# Nanobody designs against a Methylococcaceae response regulator

The target was a two-component system response regulator from Methylococcaceae, possibly a single domain of it.

Target sequence: MSTRVLIVQDNPQNRYLLEFMLHSVGLTTLSASNGQLGLEVALSEQPDLILMDIQMPAMDGYETTRLLKQDPKTRDIPVIGVSSYAMASSRKQALEAGMVAYIEKPLIPETFLSQLEPFLP

Starting nanobody (VHH), numbered sequentially like the target: EVQLVESGGGLVQAGESLRLSCAASGSSISDYSAGWYRQPPGKQREGVAAIQRDGTPGYAESVKGRFAISKANAKNTVYLQMNSLRPEDTAVYYCKVSRNFRRYWGQGTQVTVSS

Predicted starting complex, target first:
């Protein structure tokens, strides 16, 4: 019960869904409503994993991830991207930004949770 | 039930290489994902590398290009090849395998890198 996942997502309904699914398997969640807050929470709370929504206003998930990977204090936290608008170039962008995986919506609970499992302590 | 035993740790000089092995017993790990974690002195455990069931690896930023994870299903063993070691890599290294949110951990092996 010590594994902590930071959810960076600007849509409250999407945050709630992610929290619900993660809580169902005993994970603890932290939340940030935008990329800038995501950077701050990642630094202060040192989560075990970050779920990063890609499409966010002002600073998207790719840019947020690049910034996380530039800071020695956060660069080693695994980041998994979550997106509604998957194109072939989106997966390449995710890897180039430093994400370890990329998950397309809609999220099916069992499949979603199994995609996270390799990166959870 | 899976039991894991790590080996290959030790004391080395900066710039040298080590290969960690994680031998699994009790069940085949072919359907499992696997990972290596480390706990540096006085710090919390952190992820180093993971390999998904399909063989796709992922690495912590600080070890990319230097470390390589592999899973040899025929030998029921997970490896971590560690090249260009630095003092900052000093830690107890733990192997993990997992399936269906059941996770199995080894007892750890010490790696110490001196300058």
């Amino acid at each position: 019960m010590s594994t902590r996942v930071l959810i960076v997502q600007d849509n409250p309904q999407n945050r709630y869904l992610l929290e619900f699914m993660l809580h169902s398997v005993g994970l603890t969640t932290l939340s940030a409503s935008n990329g800038q807050l995501g950077l701050e929470v990642a630094l202060s709370e040192q989560p075990d994993l970050i779920l990063m929504d890609i499409q966010m206003p002002a600073m998207d998930g790719y840019e947020t991830t690049r910034l996380l990977k530039q800071d020695p204090k956060t660069r080693d936290i695994p980041v998994i991207g979550v997106s509604s608008y998957a194109m072939a170039s989106s997966r390449k962008q995710a890897l180039e930004a430093g994400m370890v995986a990329y998950i397309e919506k809609p999220l099916i609970p069992e499949t979603f949770l199994s995609q996270l499992e390799p990166f959870l302590p | 039930e899976v039991q894991l035993v790590e080996s290959g740790g030790g004391l080395v000089q900066a710039g040298e290489s080590l290969r960690l092995s994680c031998a699994a017993s009790g069940s085949s790990i072919s359907d499992y994902s696997a990972g290596w974690y480390r706990q540096p002195p006085g710090k919390q455990r952190e992820g180093v590398a993971a390999i998904q069931r399909d063989g796709t690896p992922g690495y912590a930023e600080s070890v990319k290009g230097r470390f390589a994870i592999s899973k040899a299903n025929a030998k029921n063993t997970v490896y971590l090849q560690m090249n260009s070691l630095r003092p900052e890599d000093t830690a107890v290294y733990y192997c993990k395998v997992s399936r269906n949110f059941r996770r199995y951990w080894g007892q750890g092996t010490q790696v110490t890198v001196s300058s």

Every structure and binding outcome described here was predicted by computation, and none was measured.

## 1. Asn100Asp

The first design replaced Asn100 in the nanobody's CDR3 with aspartate. The asparagine had used its backbone to hydrogen-bond to the target's Glu117. The substitution was predicted to be tolerated, and the starting design remained the reference. Asp100 made the same bond. Because that contact came from the main chain, a side chain of similar shape could probably stand in, even a negatively charged one.

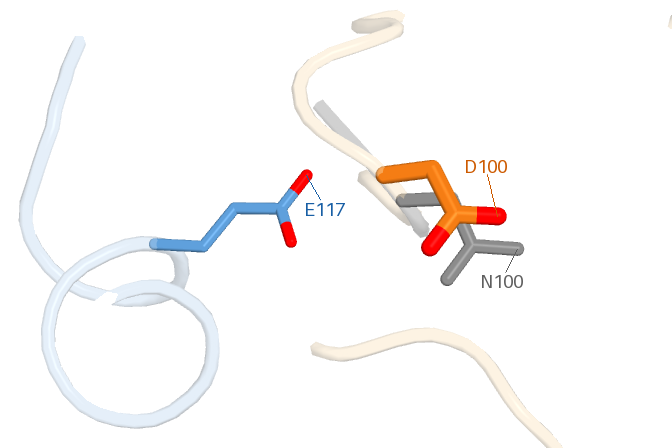
Asn100Asp beside the target's Glu117, with the old side chain in gray, the new one in orange and target residues in blue. In every panel, a dashed line is a polar contact in that particular model; the description keeps to bonds found in a majority of the models.

## 2. Tyr59Trp

Tyr59 in CDR2, which only grazed the target's Val100, became tryptophan. The modelled interface deteriorated, and the substitution was dropped. Trp59 made no more than the same glancing contact, so the larger ring added no packing. The contacts did not explain the loss.

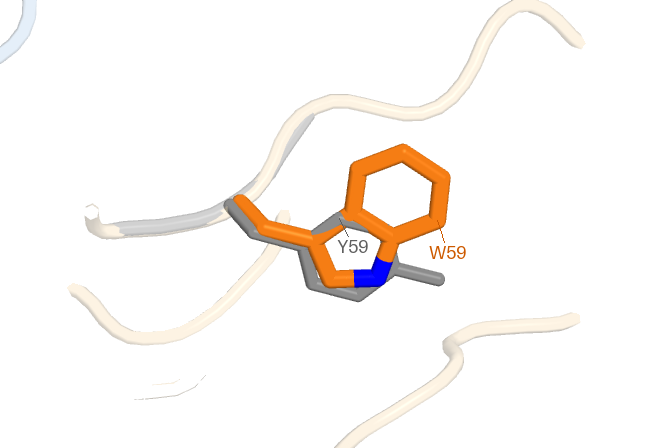
Close-up of Tyr59Trp, with no target residue near enough to be drawn.

## 3. Gly58Ala

The neighboring CDR2 residue, Gly58, had no consistent contact with the target and was changed to alanine. This design was expected to be a stronger binder and became the reference. The new methyl group packed against the target's Val100 and Phe119. It probably filled a small hydrophobic gap that glycine had left open, and it may also have stiffened the backbone.

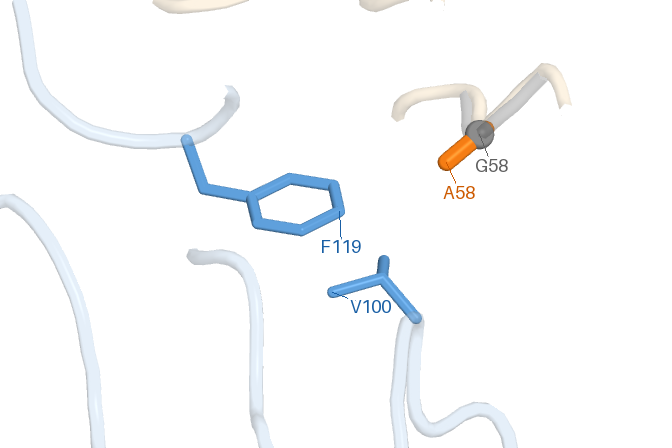
Gly58Ala with the target's Val100 and Phe119.

## 4. Ala58Val

Valine next replaced the binder's Ala58, whose methyl lay against the target's Val100 and Phe119. The substitution was predicted to be severely damaging, and alanine stayed. No reliable binding pose emerged, so there were no new contacts to inspect. Valine is hydrophobic like its would-be partners, but it branches close to the backbone, and the space was probably too shallow for it.

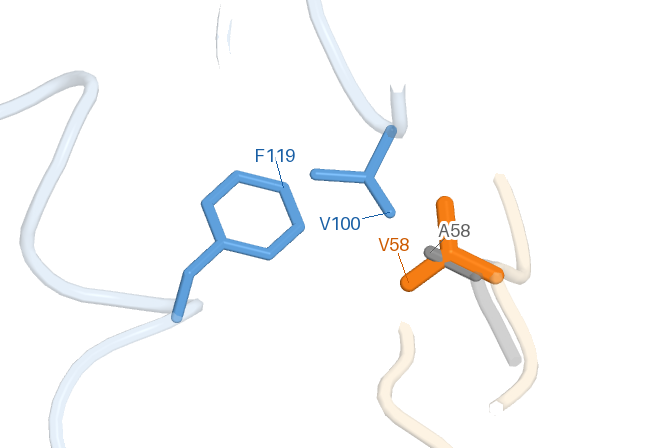
Ala58Val with the target's Val100 and Phe119.

## 5. Ser33Gln

In CDR1, Ser33 rested against the target's Pro118, and this design lengthened it to glutamine. The variant was predicted to bind more weakly than the reference and was set aside. Gln33 still touched Pro118, and it also packed against and hydrogen-bonded to the target's Glu117. The binder's Tyr37 gained a bond to the backbone of the target's Leu120 as well. These additions gave no obvious reason for the decline, although ordering a long polar side chain and stripping away its water may have cost more than they returned.

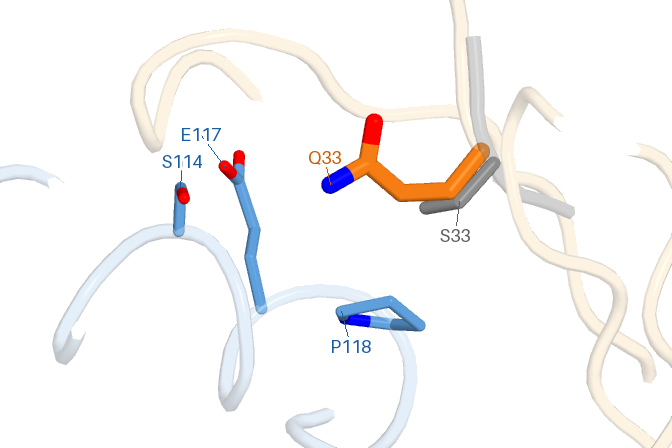
Ser33Gln with the target's Ser114, Glu117 and Pro118.

## 6. Arg99Asn

Arg99 in CDR3, which hydrogen-bonded through its backbone to the target's Glu117, was exchanged for asparagine. This was predicted to destabilize the complex greatly, so the reference kept its arginine. The variant could not be placed on the target with confidence. Asparagine could in principle make the same backbone bond, which suggested that the arginine side chain mattered too, perhaps through attraction to the acidic Glu117 or by supporting the loop's shape.

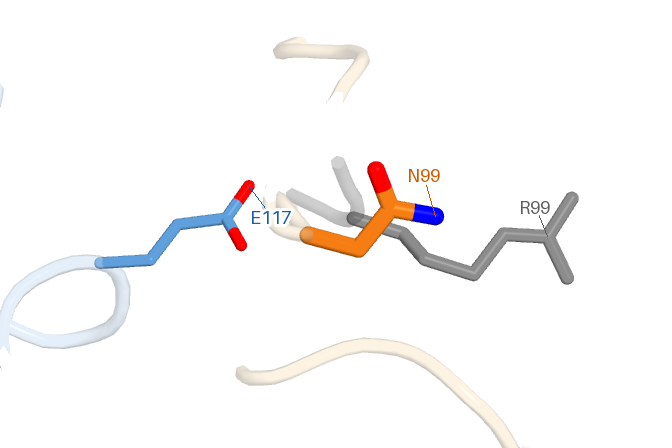
Arg99Asn near the target's Glu117, with the variant superposed on the reference pose.

## 7. Ala58Gln

This design put glutamine in place of the binder's Ala58, facing the target's Val100 and Phe119. It was expected to be a much weaker binder and was not carried forward. As with valine, no dependable pose was found. A branched hydrophobic residue and a flexible polar one had now fared similarly, which pointed to size as the shared problem: there seemed to be room for a methyl group and little more.

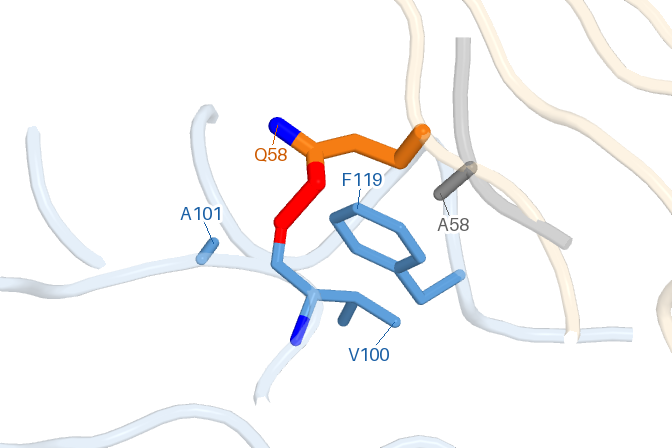
Ala58Gln with the target's Val100, Ala101 and Phe119.

## 8. Phe101Tyr

Phe101 in CDR3 packed against the target's Val25, Leu113, Glu117 and Leu120, and its backbone hydrogen-bonded to Glu117. The change to tyrosine added a hydroxyl to the ring. The modelled interface deteriorated sharply, and the reference was unchanged.

Tyr101 kept the backbone bond and the packing on Val25 and Leu113, and it formed hydrogen bonds to the main chain of the target's Leu113 and Ser114. The binder's Lys96 also gained a bond to the backbone of Glu117. However, residue 101 no longer packed against Glu117 or Leu120. Satisfying the hydroxyl probably drew the ring out of its hydrophobic seat, a poor exchange for the new polar contacts.

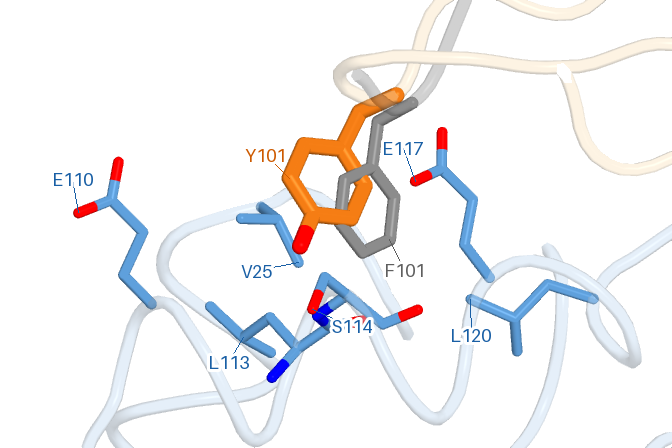
Phe101Tyr with the target's Val25, Glu110, Leu113, Ser114, Glu117 and Leu120.

## 9. Arg102Ser

Serine replaced Arg102, a CDR3 residue in only marginal contact with the target's Glu117. The prediction was for weaker binding, and arginine was retained. Ser102 was just as peripheral, while the bond from the binder's Tyr37 to the backbone of the target's Leu120 appeared again. Direct contacts did not account for the result, but charges act over a distance, and losing a positive one near Glu117 may have been responsible.

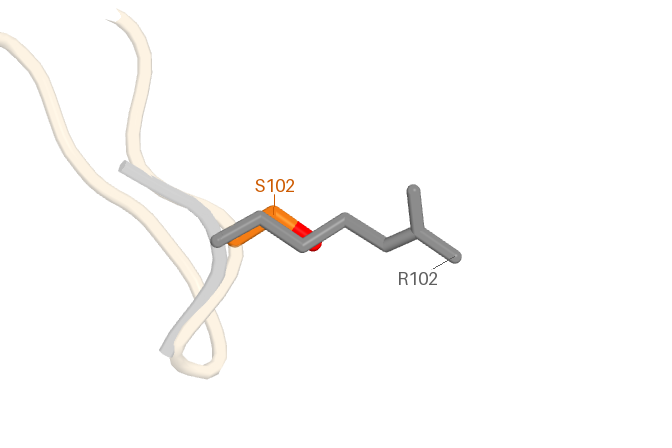
Close-up of Arg102Ser, with no target residue within drawing range.

## 10. Asn100Gly

Here the binder's Asn100, with its backbone bond to the target's Glu117, was reduced to glycine. The substitution was predicted to be highly damaging and was discarded. Gly100 only brushed Glu117, and the adjacent Phe101 lost both its backbone bond to that residue and its packing against it. The binder's Ser33 and Ser98 hydrogen-bonded to Glu117 instead, and its Tyr37 bonded to the backbone of the target's Leu120. Since aspartate had been tolerated, the likely problem was glycine's flexibility, which could let the loop slip from the shape that presented its main chain to Glu117.

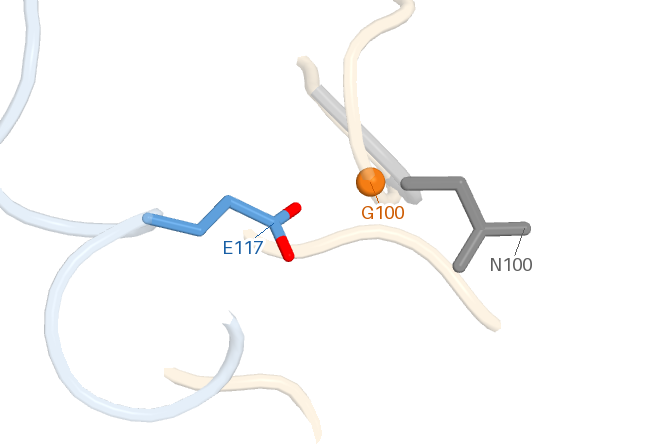
Asn100Gly beside the target's Glu117.

## 11. Phe101Met

Methionine was tried in place of the binder's Phe101, the ring that sat against the target's Val25, Leu113, Glu117 and Leu120. This substitution was predicted to be advantageous, and the design, carrying both Ala58 and Met101, became the reference.

Met101 preserved all of that packing and the backbone bond to Glu117. The binder's Lys96 gained a hydrogen bond to the main chain of Glu117, but it had also done so with tyrosine, so that bond alone could not explain the improvement. More likely, the flexible nonpolar side chain fitted the patch more comfortably than a rigid ring, with no hydroxyl to accommodate.

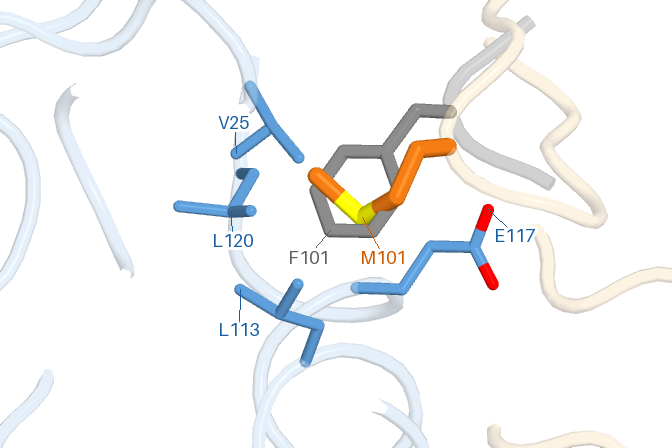
Phe101Met with the target's Val25, Leu113, Glu117 and Leu120.

## 12. Lys96Arg

Lys96, at the base of CDR3, hydrogen-bonded to the backbone of the target's Glu117, Pro118 and Leu120, where a helix ends. Arginine was substituted, preserving the charge. The design was predicted to bind far more weakly, so lysine stayed.

Arg96 reached Pro118 and Leu120 but not Glu117. The binder's Ser98 picked up a bond to Glu117, while Met101 lost its packing on the target's Leu113. Lysine's compact ammonium group suits the carbonyls exposed at the end of a helix. The broad, flat guanidinium probably could not occupy the same spot without displacing the loop.

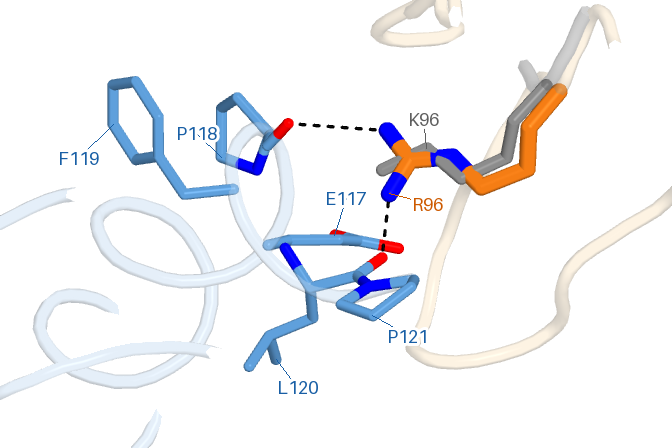
Lys96Arg with target residues Glu117 through Pro121.

## 13. Lys96Trp

Tryptophan then took the place of the binder's Lys96, the donor to the main chain of the target's Glu117, Pro118 and Leu120. A much weaker binder was expected from this change, and it was not kept. The modelling produced no trustworthy pose. A bulky, uncharged indole presumably could neither fit the site nor satisfy its cluster of carbonyls.

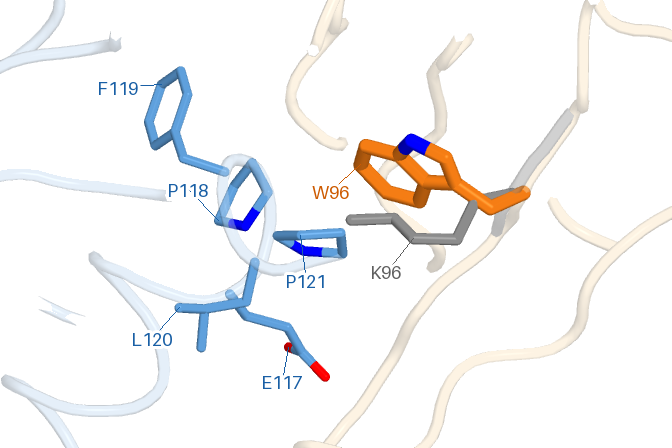
Lys96Trp superposed on the reference pose, with target residues Glu117 through Pro121.

## 14. Lys96Pro

The same lysine, with its bonds to the target's helix end, was changed to proline. This was predicted to destabilize the complex severely, leaving the reference in place. Again the binding pose was unresolved. Proline has no hydrogen-bond donor and may also have distorted the strand leading into CDR3. Together, the replacements at position 96 suggested a need for lysine's particular reach and head group.

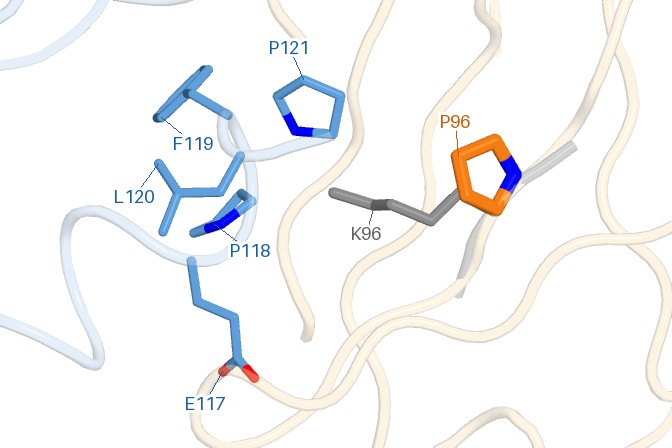
Lys96Pro overlaid on the reference pose, alongside target residues Glu117 through Pro121.

## 15. Arg102Lys

The binder's Arg102, at the fringe of the target's Glu117, became lysine. The modelled interface was essentially unchanged, and the reference kept arginine. Lys102 made the same slight contact. Set beside the loss with serine, this suggested that a long, positively charged side chain was useful here and that its exact head group mattered little.

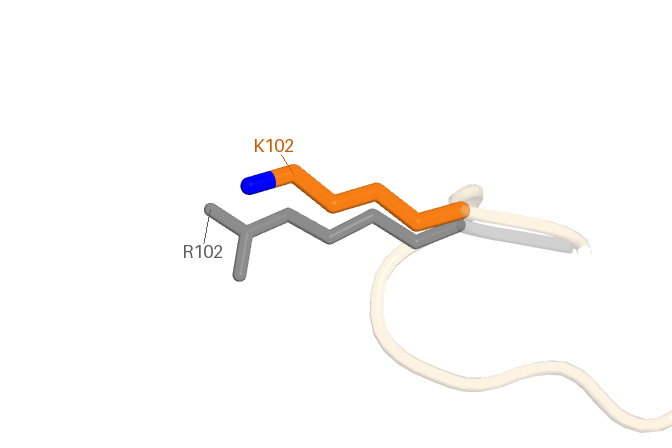
Close-up of Arg102Lys, with no target residue close enough to show.

## 16. Arg99Glu

This design reversed the charge of the binder's Arg99, whose backbone bonded to the target's Glu117. It was predicted to bind much more weakly and was dropped. Glu99 retained the backbone bond, so the contacts alone offered no explanation. Both asparagine and glutamate had removed a positive charge, consistent with an electrostatic role for arginine, and glutamate may have added repulsion from Glu117. Any such effect was local, since aspartate had been tolerated at the binder's position 100.

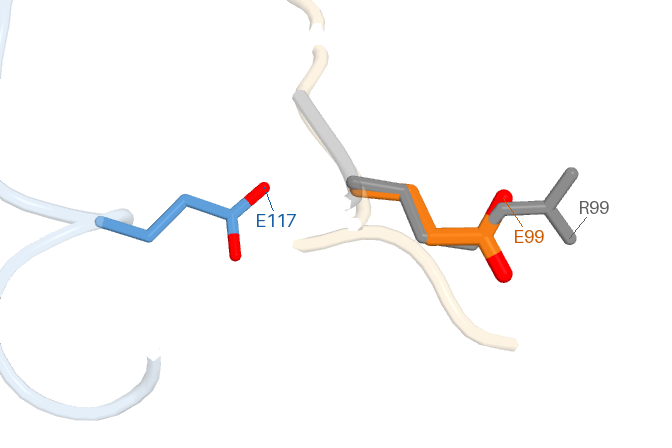
Arg99Glu beside the target's Glu117.

## 17. Arg103Lys

Arg103 in CDR3 packed against the target's Pro121 and hydrogen-bonded to its backbone. With lysine in its place, the modelled interface deteriorated, and the substitution was not adopted. Lys103 kept both kinds of contact, but the binder's Lys96 lost its bond to the backbone of the target's Pro118 and began to pack against Pro121. Arginine may therefore have helped hold the end of the target chain in the position that best suited Lys96.

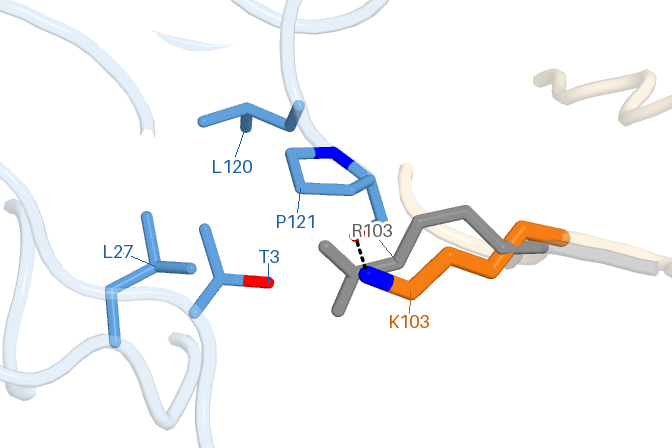
Arg103Lys with the target's Thr3, Leu27, Leu120 and Pro121.

## What the predictions favored for this target

The best design was design 11, which combined Gly58Ala and Phe101Met. It was expected to be a much stronger binder than the starting nanobody, and its interface was modelled with confidence.

Final sequence: EVQLVESGGGLVQAGESLRLSCAASGSSISDYSAGWYRQPPGKQREGVAAIQRDGTPAYAESVKGRFAISKANAKNTVYLQMNSLRPEDTAVYYCKVSRNMRRYWGQGTQVTVSS

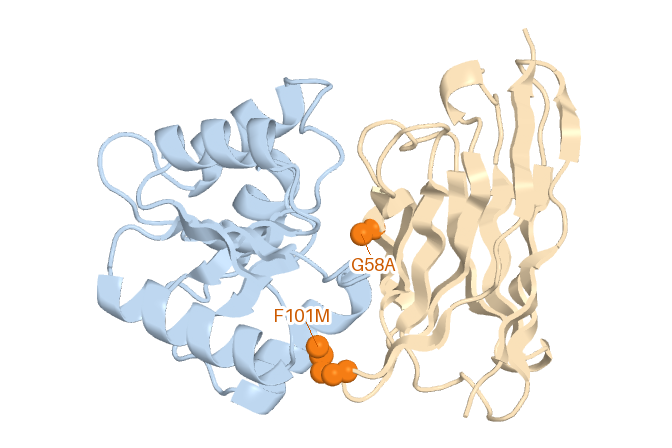
The final complex, with the target in pale blue, the binder in pale orange and the side chains that differ from the start as orange spheres.

The modelled interface centered on the target's last helix and the short tail after it. The predictions favored lysine at binder position 96 to cap the helix end, and a flexible hydrophobic methionine at 101 against the target's Val25, Leu113 and Leu120. Binder residues 99 to 101 held the target's Glu117 through their backbone, with arginine preferred at 99 and either asparagine or aspartate at 100. Position 102 accepted either arginine or lysine, whereas 103, against the target's Pro121, favored arginine.

Outside CDR3, small side chains were preferred: alanine at 58 against the target's Val100 and Phe119, and serine at 33 against its Pro118. The binder's Ala50 and Gln52 also packed on the target's Phe119, its Tyr37, Arg45 and Trp105 surrounded Pro121, and its residues 60 to 62 met the Arg75–Asp76 loop, though none of these binder positions was varied.

The predictions argued against extra bulk at binder positions 33, 58 and 59, replacing Lys96, glycine at 100, a ring hydroxyl at 101, and removing the positive charge at 99 or 102. New hydrogen bonds often appeared in designs predicted to be weaker, so the models favored snug nonpolar packing and an undisturbed CDR3 backbone over additional polar contacts.